# Substitutions in an antibody against a MarR family regulator

The surface this antibody Fv covered was a patch of helices and neighbouring strands on a MarR family EPS-associated transcriptional regulator from Pseudomonadota. All structures and binding outcomes here were computed, not measured.

Target: MPSDEIQLHVLRAIESNPGLTQRQLAQVLGVSLGKAHYCINALIDKGLVKMGNFSHNQKKMDYAYLLTPQGIKSKTALTTHFLQRKMAEYEALRLELERTTAVPQGHISAQQTAGTRIDEGASLSPAHQ

Starting design: VH: QVQLKESGPGLVAPSQSLSITCTVSGFSLTDYDVNWVRQPPGKGLEWLGMIYWNGDTSYNSALKSRLSISKDNSKSQVFLKMNSLHTDDTARYYCARELDKVIDYWGQGTTLTVSS VL: DIQMTQSPASLSASVGETVTITCRASGNIDDDLAWYQQKQGKSPQLLVYYADSLADGVPSRFSGSGSGTQYSLKINSLQPEDFGSYYCQHNDGTSSTFGGGTKLEIK

Structure prediction before any mutation:
């Protein structure tokens, strides 16, 4: 099975554009054609995606992927799961920032060297050693 | 588990008709296409035609006048019919599953011998 | 109507060697190309699809490459189980064409 993140991105892409080709899906996801094909096939096998039924107007939807009811439920559950994960990541970063800016009276914060550190705007923390 | 299995008459006289049934399991014929491919003894693979998930068909242009592919989604069966058989039609006949130009699972094949 | 020219028709190699099989299309096929292995008396099995994507369960010593009209299957560090016949296939969604095949034999 593809990762939960990839599953969510595939389900979203299909919902937004039922006429999406596997080549276009690969582009949207930033993955190889083979990875896109693997993901689609896995989701069909799991009953989350199906091939589109006959188009009522023309035949332009001859080859379309659709979400099943289970696919819609899975998309919602994955969205909730990733929201919870993102919120936890945000909280961890917020707490790290609070620890570095939480200064008892009389203390001065040290400046930090640039690197892979993520920082918000100008820091007003007192200088430290 | 994805499986395809061909079943046919084995031996048929020239000028008669062939009917081969492909019975599938582990996937739905409403989500996948099925191809027919044959292989004469000691020779390469030759594509015969296919039936799409929606029931549309496409055929090898050289054989189109003699071929008919149909399916019964509820029975999980795909049918190949070939008319006006020649001894050159002696081959092993395969059905194979396709999704978006990728043929991933093949049946074991069934041998047809066309002889008087 | 795309024709596929596969070469060589036969190939002898020893275990441990690296071999390359080529397939040339009569026109651009946009990587819509697959490779199959067929062992004697058995059905074909998918090795590579979309020119360079390895099918599930296929050893990493197999690799596909190419673009446009020229495509190759490479087998590194040949193993005893790799002997058999190999076919390329173009599939444009409405028809398929197989190459003539390559028989890979142990030297």
């Amino acid at each position: 099975m593809p990762s939960d993140e990839i599953q969510l991105h595939v389900l979203r892409a299909i919902e937004s554009n039922p006429g999406l080709t596997q080549r276009q899906l690969a582009q949207v996801l930033g993955v190889s054609l083979g990875k896109a094909h693997y993901c689609i096939n896995a989701l069909i096998d799991k009953g989350l995606v199906k091939m589109g039924n006959f188009s009522h107007n023309q035949k332009k939807m001859d080859y379309a992927y659709l979400l099943t009811p289970q696919g819609i439920k899975s998309k919602t559950a994955l969205t909730t799961h990733f929201l919870q994960r993102k919120m936890a990541e945000y909280e961890a970063l917020r707490l790290e920032l609070e620890r570095t800016t939480a200064v008892p009276q009389g203390h001065i914060s040290a400046q930090q060297t640039a690197g892979t550190r993520i920082d918000e705007g100008a820091s007003l923390s007192p200088a430290h050693q | 588990q994805v499986q395809l299995k061909e079943s046919g008459p084995g031996l048929v006289a020239p000028s008669q008709s062939l009917s081969i049934t492909c019975t599938v399991s582990g996937f739905s014929l409403t989500d996948y296409d099925v191809n027919w491919v044959r292989q004469p003894p000691g020779k390469g693979l030759e594509w015969l035609g296919m039936i799409y998930w929606n029931g549309d068909t496409s055929y090898n242009s050289a054989l189109k006048s003699r071929l008919s592919i149909s399916k019964d989604n509820s029975k999980s069966q795909v049918f190949l019919k070939m008319n006006s058989l020649h001894t050159d039609d002696t081959a092993r006949y395969y059905c194979a599953r396709e999704l978006d130009k990728v043929i991933d699972y093949w049946g074991q094949g069934t041998t047809l011998t066309v002889s008087s | 109507d795309i024709q596929m020219t596969q070469s060589p028709a036969s190939l002898s190699a020893s275990v441990g060697e690296t071999v390359t099989i080529t397939c040339r299309a009569s026109g651009n096929i946009d990587d819509d190309l697959a490779w199959y292995q067929q062992k004697q008396g058995k059905s074909p099995q998918l090795l590579v699809y979309y020119a360079d994507s390895l099918a599930d369960g296929v050893p990493s010593r197999f690799s596909g490459s190419g673009s446009g009209t020229q495509y190759s299957l490479k087998i590194n560090s040949l193993q005893p189980e790799d002997f058999g016949s190999y076919y390329c296939q173009h599939n444009d969604g409405t028809s398929s064409t197989f190459g003539g095949g390559t028989k890979l034999e142990i030297k």

Numbering runs sequentially along each chain. Binder residues carry VH or VL; all others are the target's. VL covered the helical residues Q22, R23, L33, G34 and H37, while VH reached from the helix bearing H37, N41 and I44 to the strand residues K50, M51 and Y63.

## VH W53→Y and VH N54→K

In CDR-H2, VH W53 rested against M51 and Y63, while VH N54 had no lasting contact. The modelled interaction got stronger, and both substitutions were kept. VH Y53 retained M51 and hydrogen-bonded to the G52 backbone, VH K54 lay against N53, and VH L99 gained M51. Either substitution may have improved the fit along this strand.

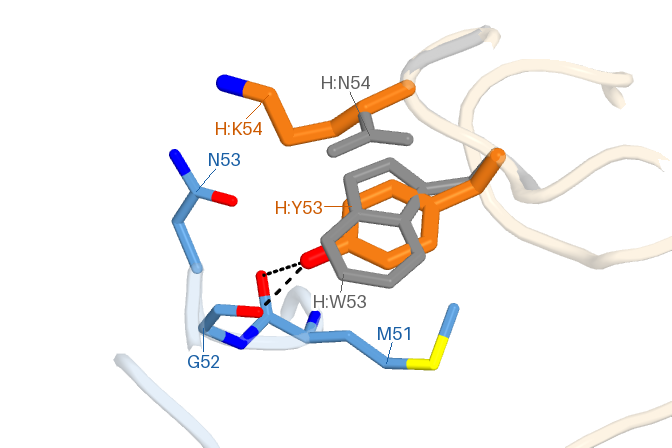
VH W53→Y and VH N54→K beside M51, G52 and N53, with old side chains gray, new ones orange and target residues blue. Dashes in these pictures mark polar contacts in a single prediction; the text goes by what most predictions agree on, which may be fewer bonds.

## VL Y49→L and VL S53→R

Framework residue VL Y49 lay over G34 and H37; both it and VL S53 hydrogen-bonded to the G34 backbone. The calculation strongly disfavored this variant and could not place it reliably. Losing both hydroxyls, or putting arginine near K35, could be responsible.

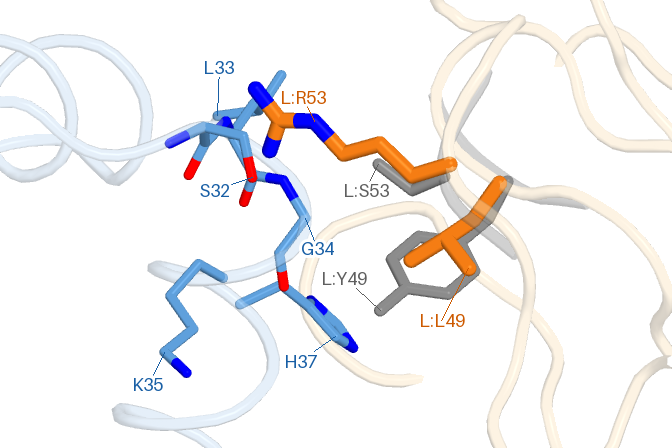
VL Y49→L and VL S53→R near L33, G34, K35 and H37.

## VH Y32→V and VL D31→S

VH Y32, in CDR-H1, hydrogen-bonded to N41 and leaned on I44; VL D31 only grazed R23. Predicted binding became much weaker, with no dependable pose. Valine lacks tyrosine's reach and hydroxyl, a plausible cause.

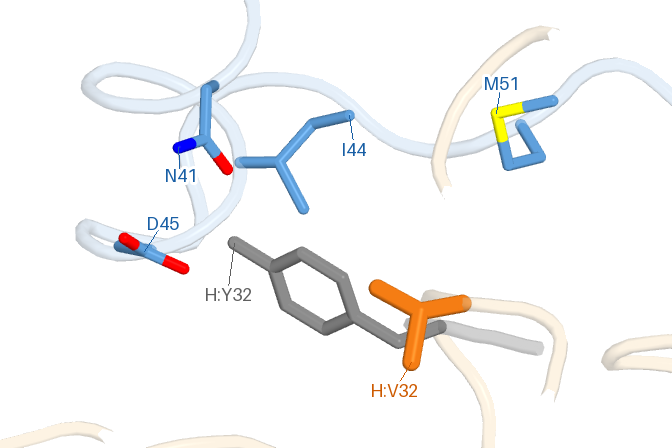
VH Y32→V near N41, I44 and D45.

## VH D56→S and VL Y50→H

VH D56 had no regular partner, whereas VL Y50, in CDR-L2, hydrogen-bonded to Q22 and covered L33 and H37. The modelled interaction weakened sharply. VH S56 remained unengaged and VL H50 kept only L33, suggesting that the smaller, polar ring covered this helix poorly.

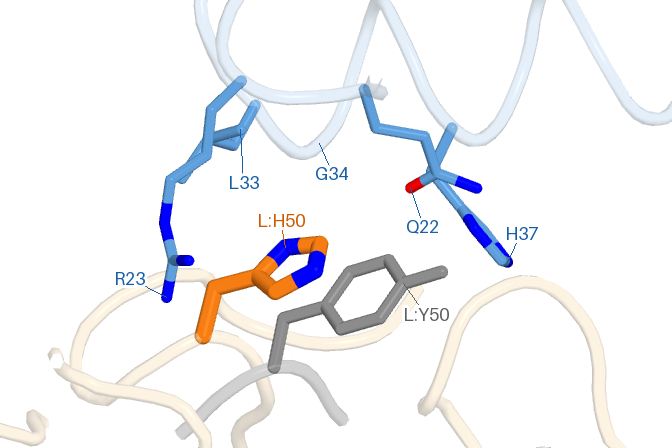
VL Y50→H near Q22, L33 and H37.

## VH Y52→L and VH D100→P

VH Y52 touched Y63, and VH D100, in CDR-H3, sat against Q22 and Y63. This pair was heavily disfavored, and its placement was uncertain. Proline may have distorted the loop, or leucine replaced the ring badly.

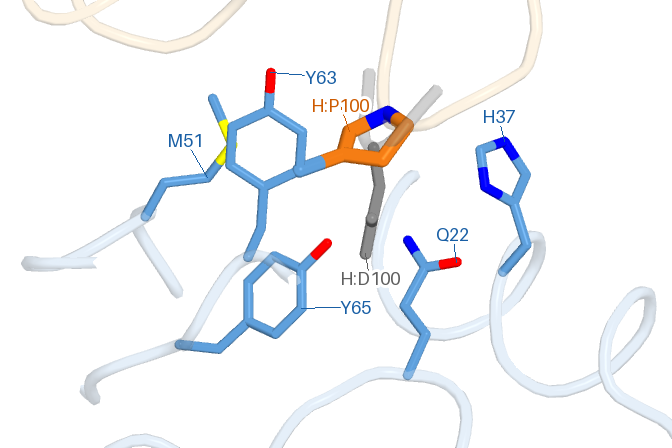
VH D100→P near Q22, Y63 and Y65.

## VH R97→G and VL G93→N

VH R97 brushed N41, and VL G93 made no persistent contact. The modelled interaction was far weaker, without a trustworthy pose. Those sparse contacts do not explain it, though adding or removing glycine can reshape a loop.

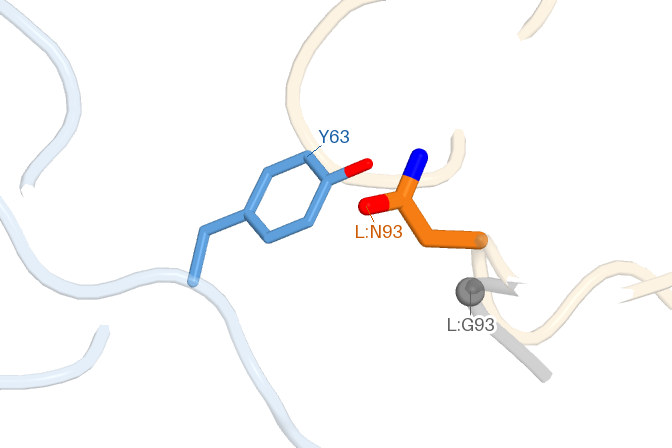
VL G93→N shown with Y63.

## VH L99→Y and VL Y50→T

VH L99 nestled among H37, N41, I44 and M51, while VL Y50 spanned Q22, L33 and H37. The calculation went strongly against the variant and settled on no clear arrangement. Tyrosine may have overfilled the leucine's space, or threonine offered too little nonpolar surface.

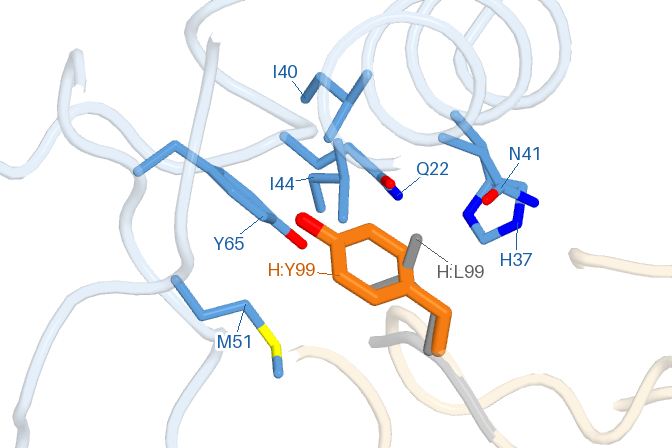
VH L99→Y among H37, N41, I44 and M51.

## VH T57→N and VH D100→H

VH T57 had no steady partner; VH D100 touched Q22 and Y63. Predicted binding was essentially unchanged, and neither substitution was adopted. VH H100 kept the same neighbours and VH N57 found none; VH Y52 gained K60 while VH L99 lost M51. Aspartate's charge therefore seemed dispensable.

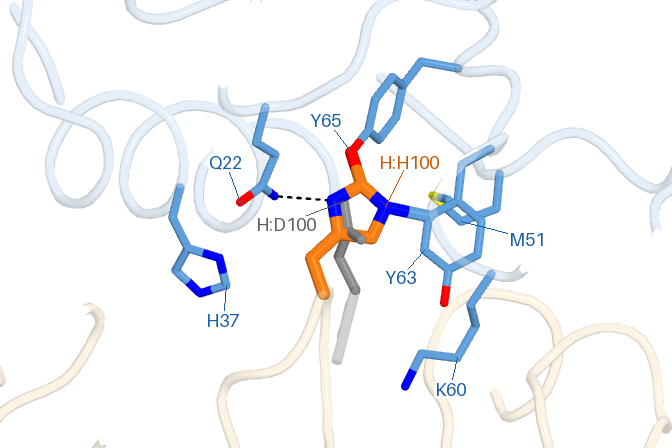
VH D100→H near Q22 and Y63.

## VH D33→N and VL Y50→I

VH D33 lay against Y63 and hydrogen-bonded to it; VL Y50 still contacted Q22, L33 and H37. The calculation favored this variant, which became the best design so far. VH N33 kept the hydrogen bond, and VL I50 gave up Q22 but covered L33, G34 and H37. VL D30 gained a salt bridge with R23, while VL Y49 lost its bond to G34. Glycine leaves a helix surface open, which may suit a compact hydrophobic side chain, although VH N33 could share the credit.

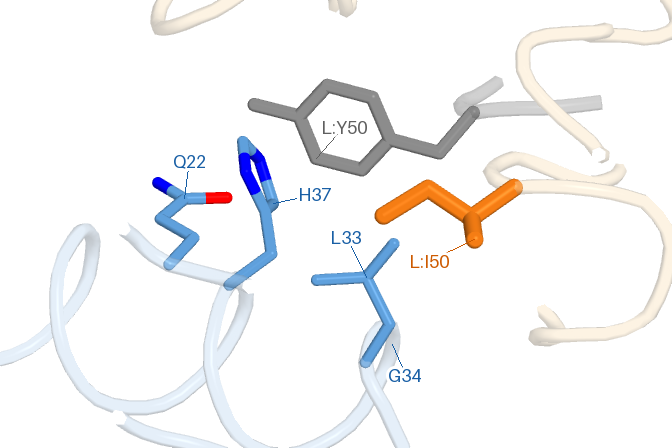
VL Y50→I beside L33, G34 and H37.

## VH D100→I and VL D32→Y

VH D100 contacted Q22 and Y63, and VL D32, in CDR-L1, formed a salt bridge with R23. The modelled interaction strengthened, so both substitutions were carried forward. VH I100 reached I40 and Y65 as well, while VL Y32 hydrogen-bonded to Q22 and met L33. VH K54 regained N53, and VH K101 no longer sat near the like-charged R23. Added nonpolar contact apparently outweighed losing the salt bridges to R23 and the bond from VH N33 to Y63.

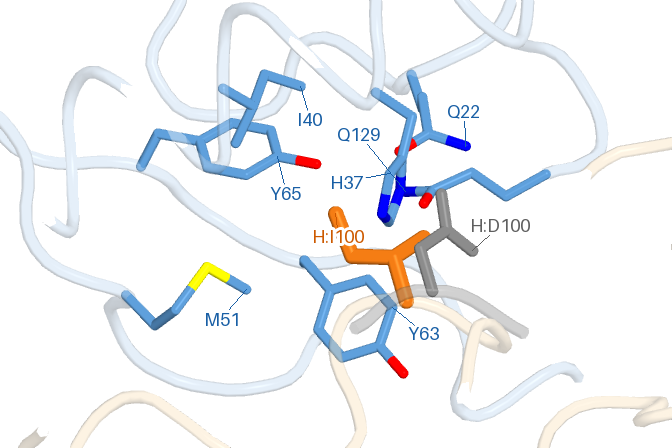
VH D100→I among Q22, I40, Y63 and Y65.

## VH Y32→H and VH I100→Y

VH Y32 engaged N41 and I44, and VH I100 sat among Q22, I40, Y63 and Y65. Computed binding fell steeply, leaving the pose unresolved. Tyrosine may have crowded that pocket, or histidine fallen short of N41.

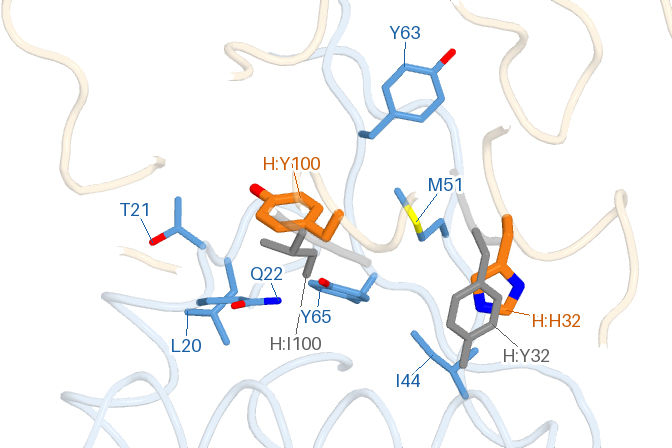
VH I100→Y and VH Y32→H with Q22, I44, Y63 and Y65.

## VH S28→D and VL S53→E

Both serines were peripheral, VH S28 skimming K50 and VL S53 skimming S32, G34 and K35. The variant was strongly disfavored. Neither acid paired with a lysine. VH N33 regained its bond to Y63, but VH D31 lost K50 and M51, and VH K54 lost N53. The added charges may have shifted VH off the strand.

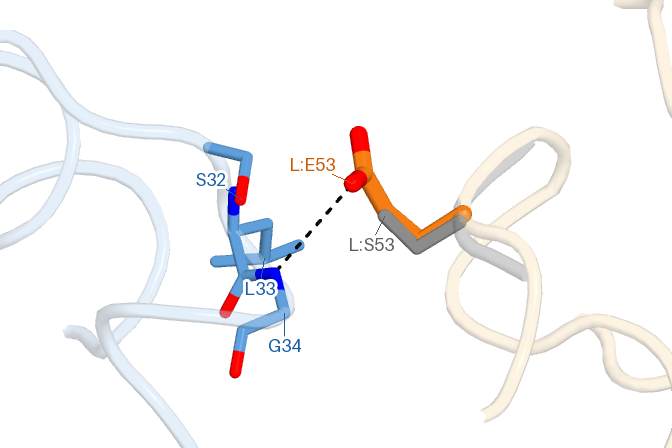
VL S53→E near S32, L33 and G34.

## VH Y32→E and VL I50→L

VH Y32 held N41 and I44, while VL I50 covered L33, G34 and H37. A much weaker interaction was predicted, with no credible placement. Glutamate might be repelled by D45, though leucine's different branching could also matter.

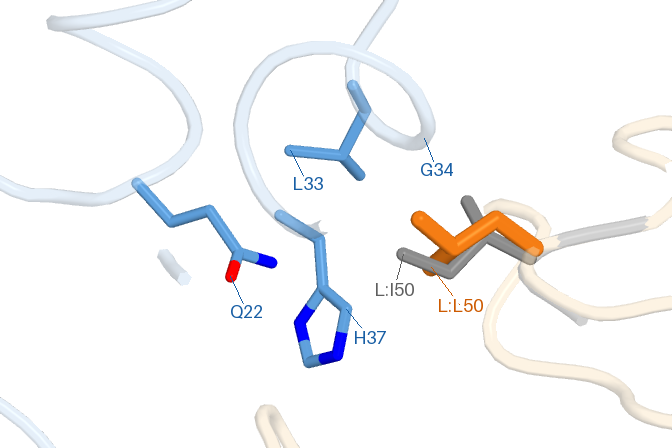
VL I50→L near L33, G34 and H37.

## VH Y32→F and VH I100→L

These conservative substitutions altered the VH tyrosine touching N41 and I44 and the VH isoleucine touching Q22, I40, Y63 and Y65. The modelled interaction got far weaker. VH L100 kept the same partners, but VH F32 kept only I44. VH R97 bonded to N41 and D45, while VH D31 lost K50 and M51. The missing hydroxyl is the likelier cause, though it was not tested alone.

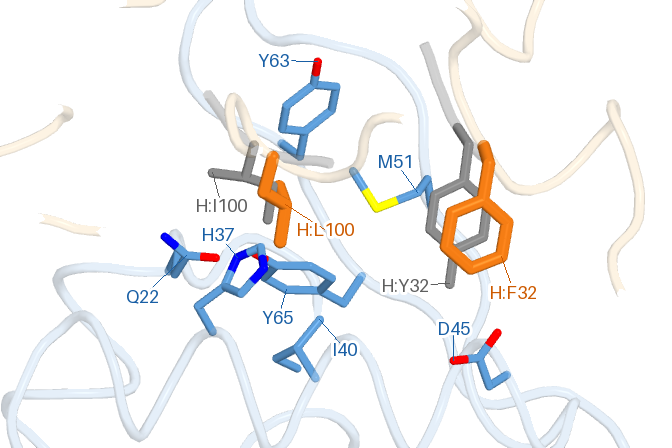
VH I100→L and VH Y32→F with Q22, I40, D45, Y63 and Y65.

## VL Y32→L and VL D56→E

VL Y32 hydrogen-bonded to Q22 and rested on L33; VL D56 lightly touched Y38. The calculation disfavored the pair by a wide margin and yielded no reliable pose. Leucine cannot supply that hydrogen bond, which may have mattered.

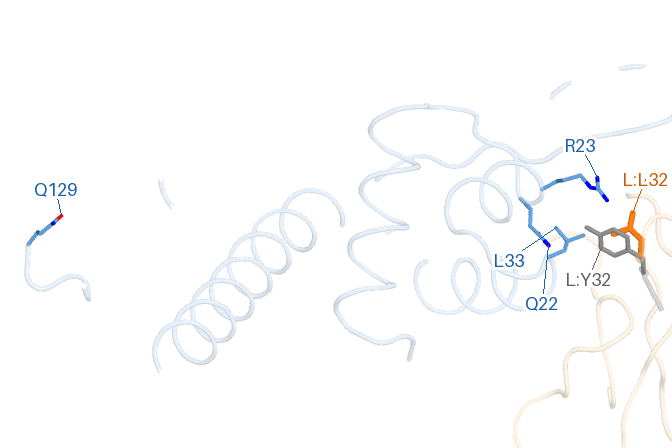
VL Y32→L near Q22 and L33.

## VH Y32→D and VH V102→A

VH Y32 bridged N41 and I44, and VH V102 abutted H37. Modelled binding weakened greatly, and the pose was indeterminate. Shortening both side chains probably left the helix poorly covered.

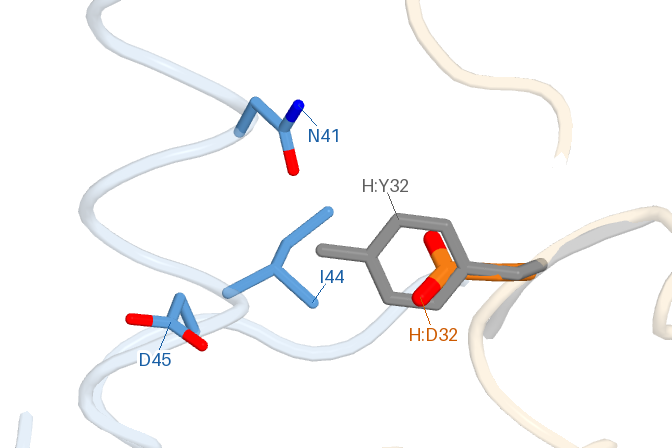
VH Y32→D near N41, I44 and D45.

## The resulting design

The best design overall combined VH D33→N, VH W53→Y, VH N54→K, VH D100→I, VL D32→Y and VL Y50→I. The calculation favored it strongly over the start, with moderate confidence in the interface.

Final design: VH: QVQLKESGPGLVAPSQSLSITCTVSGFSLTDYNVNWVRQPPGKGLEWLGMIYYKGDTSYNSALKSRLSISKDNSKSQVFLKMNSLHTDDTARYYCARELIKVIDYWGQGTTLTVSS VL: DIQMTQSPASLSASVGETVTITCRASGNIDDYLAWYQQKQGKSPQLLVYIADSLADGVPSRFSGSGSGTQYSLKINSLQPEDFGSYYCQHNDGTSSTFGGGTKLEIK

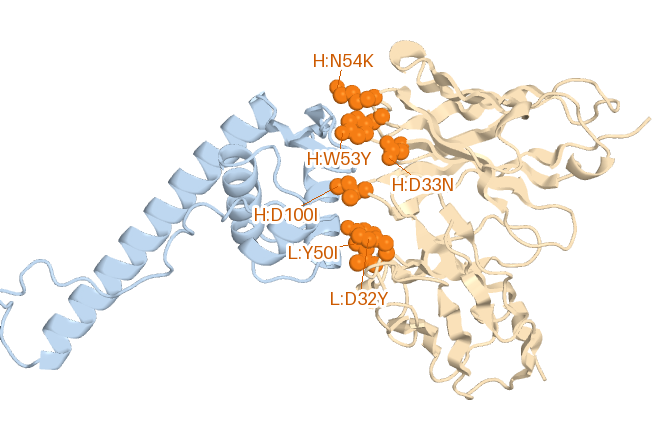
The final complex, with the target pale blue, the binder pale orange and the changed side chains as orange spheres.

## What this target wants from a binder

The predictions favor compact hydrophobic side chains at the centre: VH L99 against H37, I44 and M51, VH I100 against I40, Y63 and Y65, and VL I50 over L33, G34 and H37. VH V102 and VL Y49 also cover H37.

Around these, they favor tyrosines that both pack and hydrogen-bond: VH Y32 to N41, VL Y32 to Q22, and VH Y53 to the G52 backbone. VH D31 pairs with K50, and VH K54 bonds to N53. Salt bridges to R23 appear expendable.

The predictions argue against replacing VH Y32, putting tyrosine at VH 99 or 100, proline at VH 100 or a small polar residue at VL 50, and adding acids at the rim. Because substitutions always came in pairs, each single-position preference remains an inference.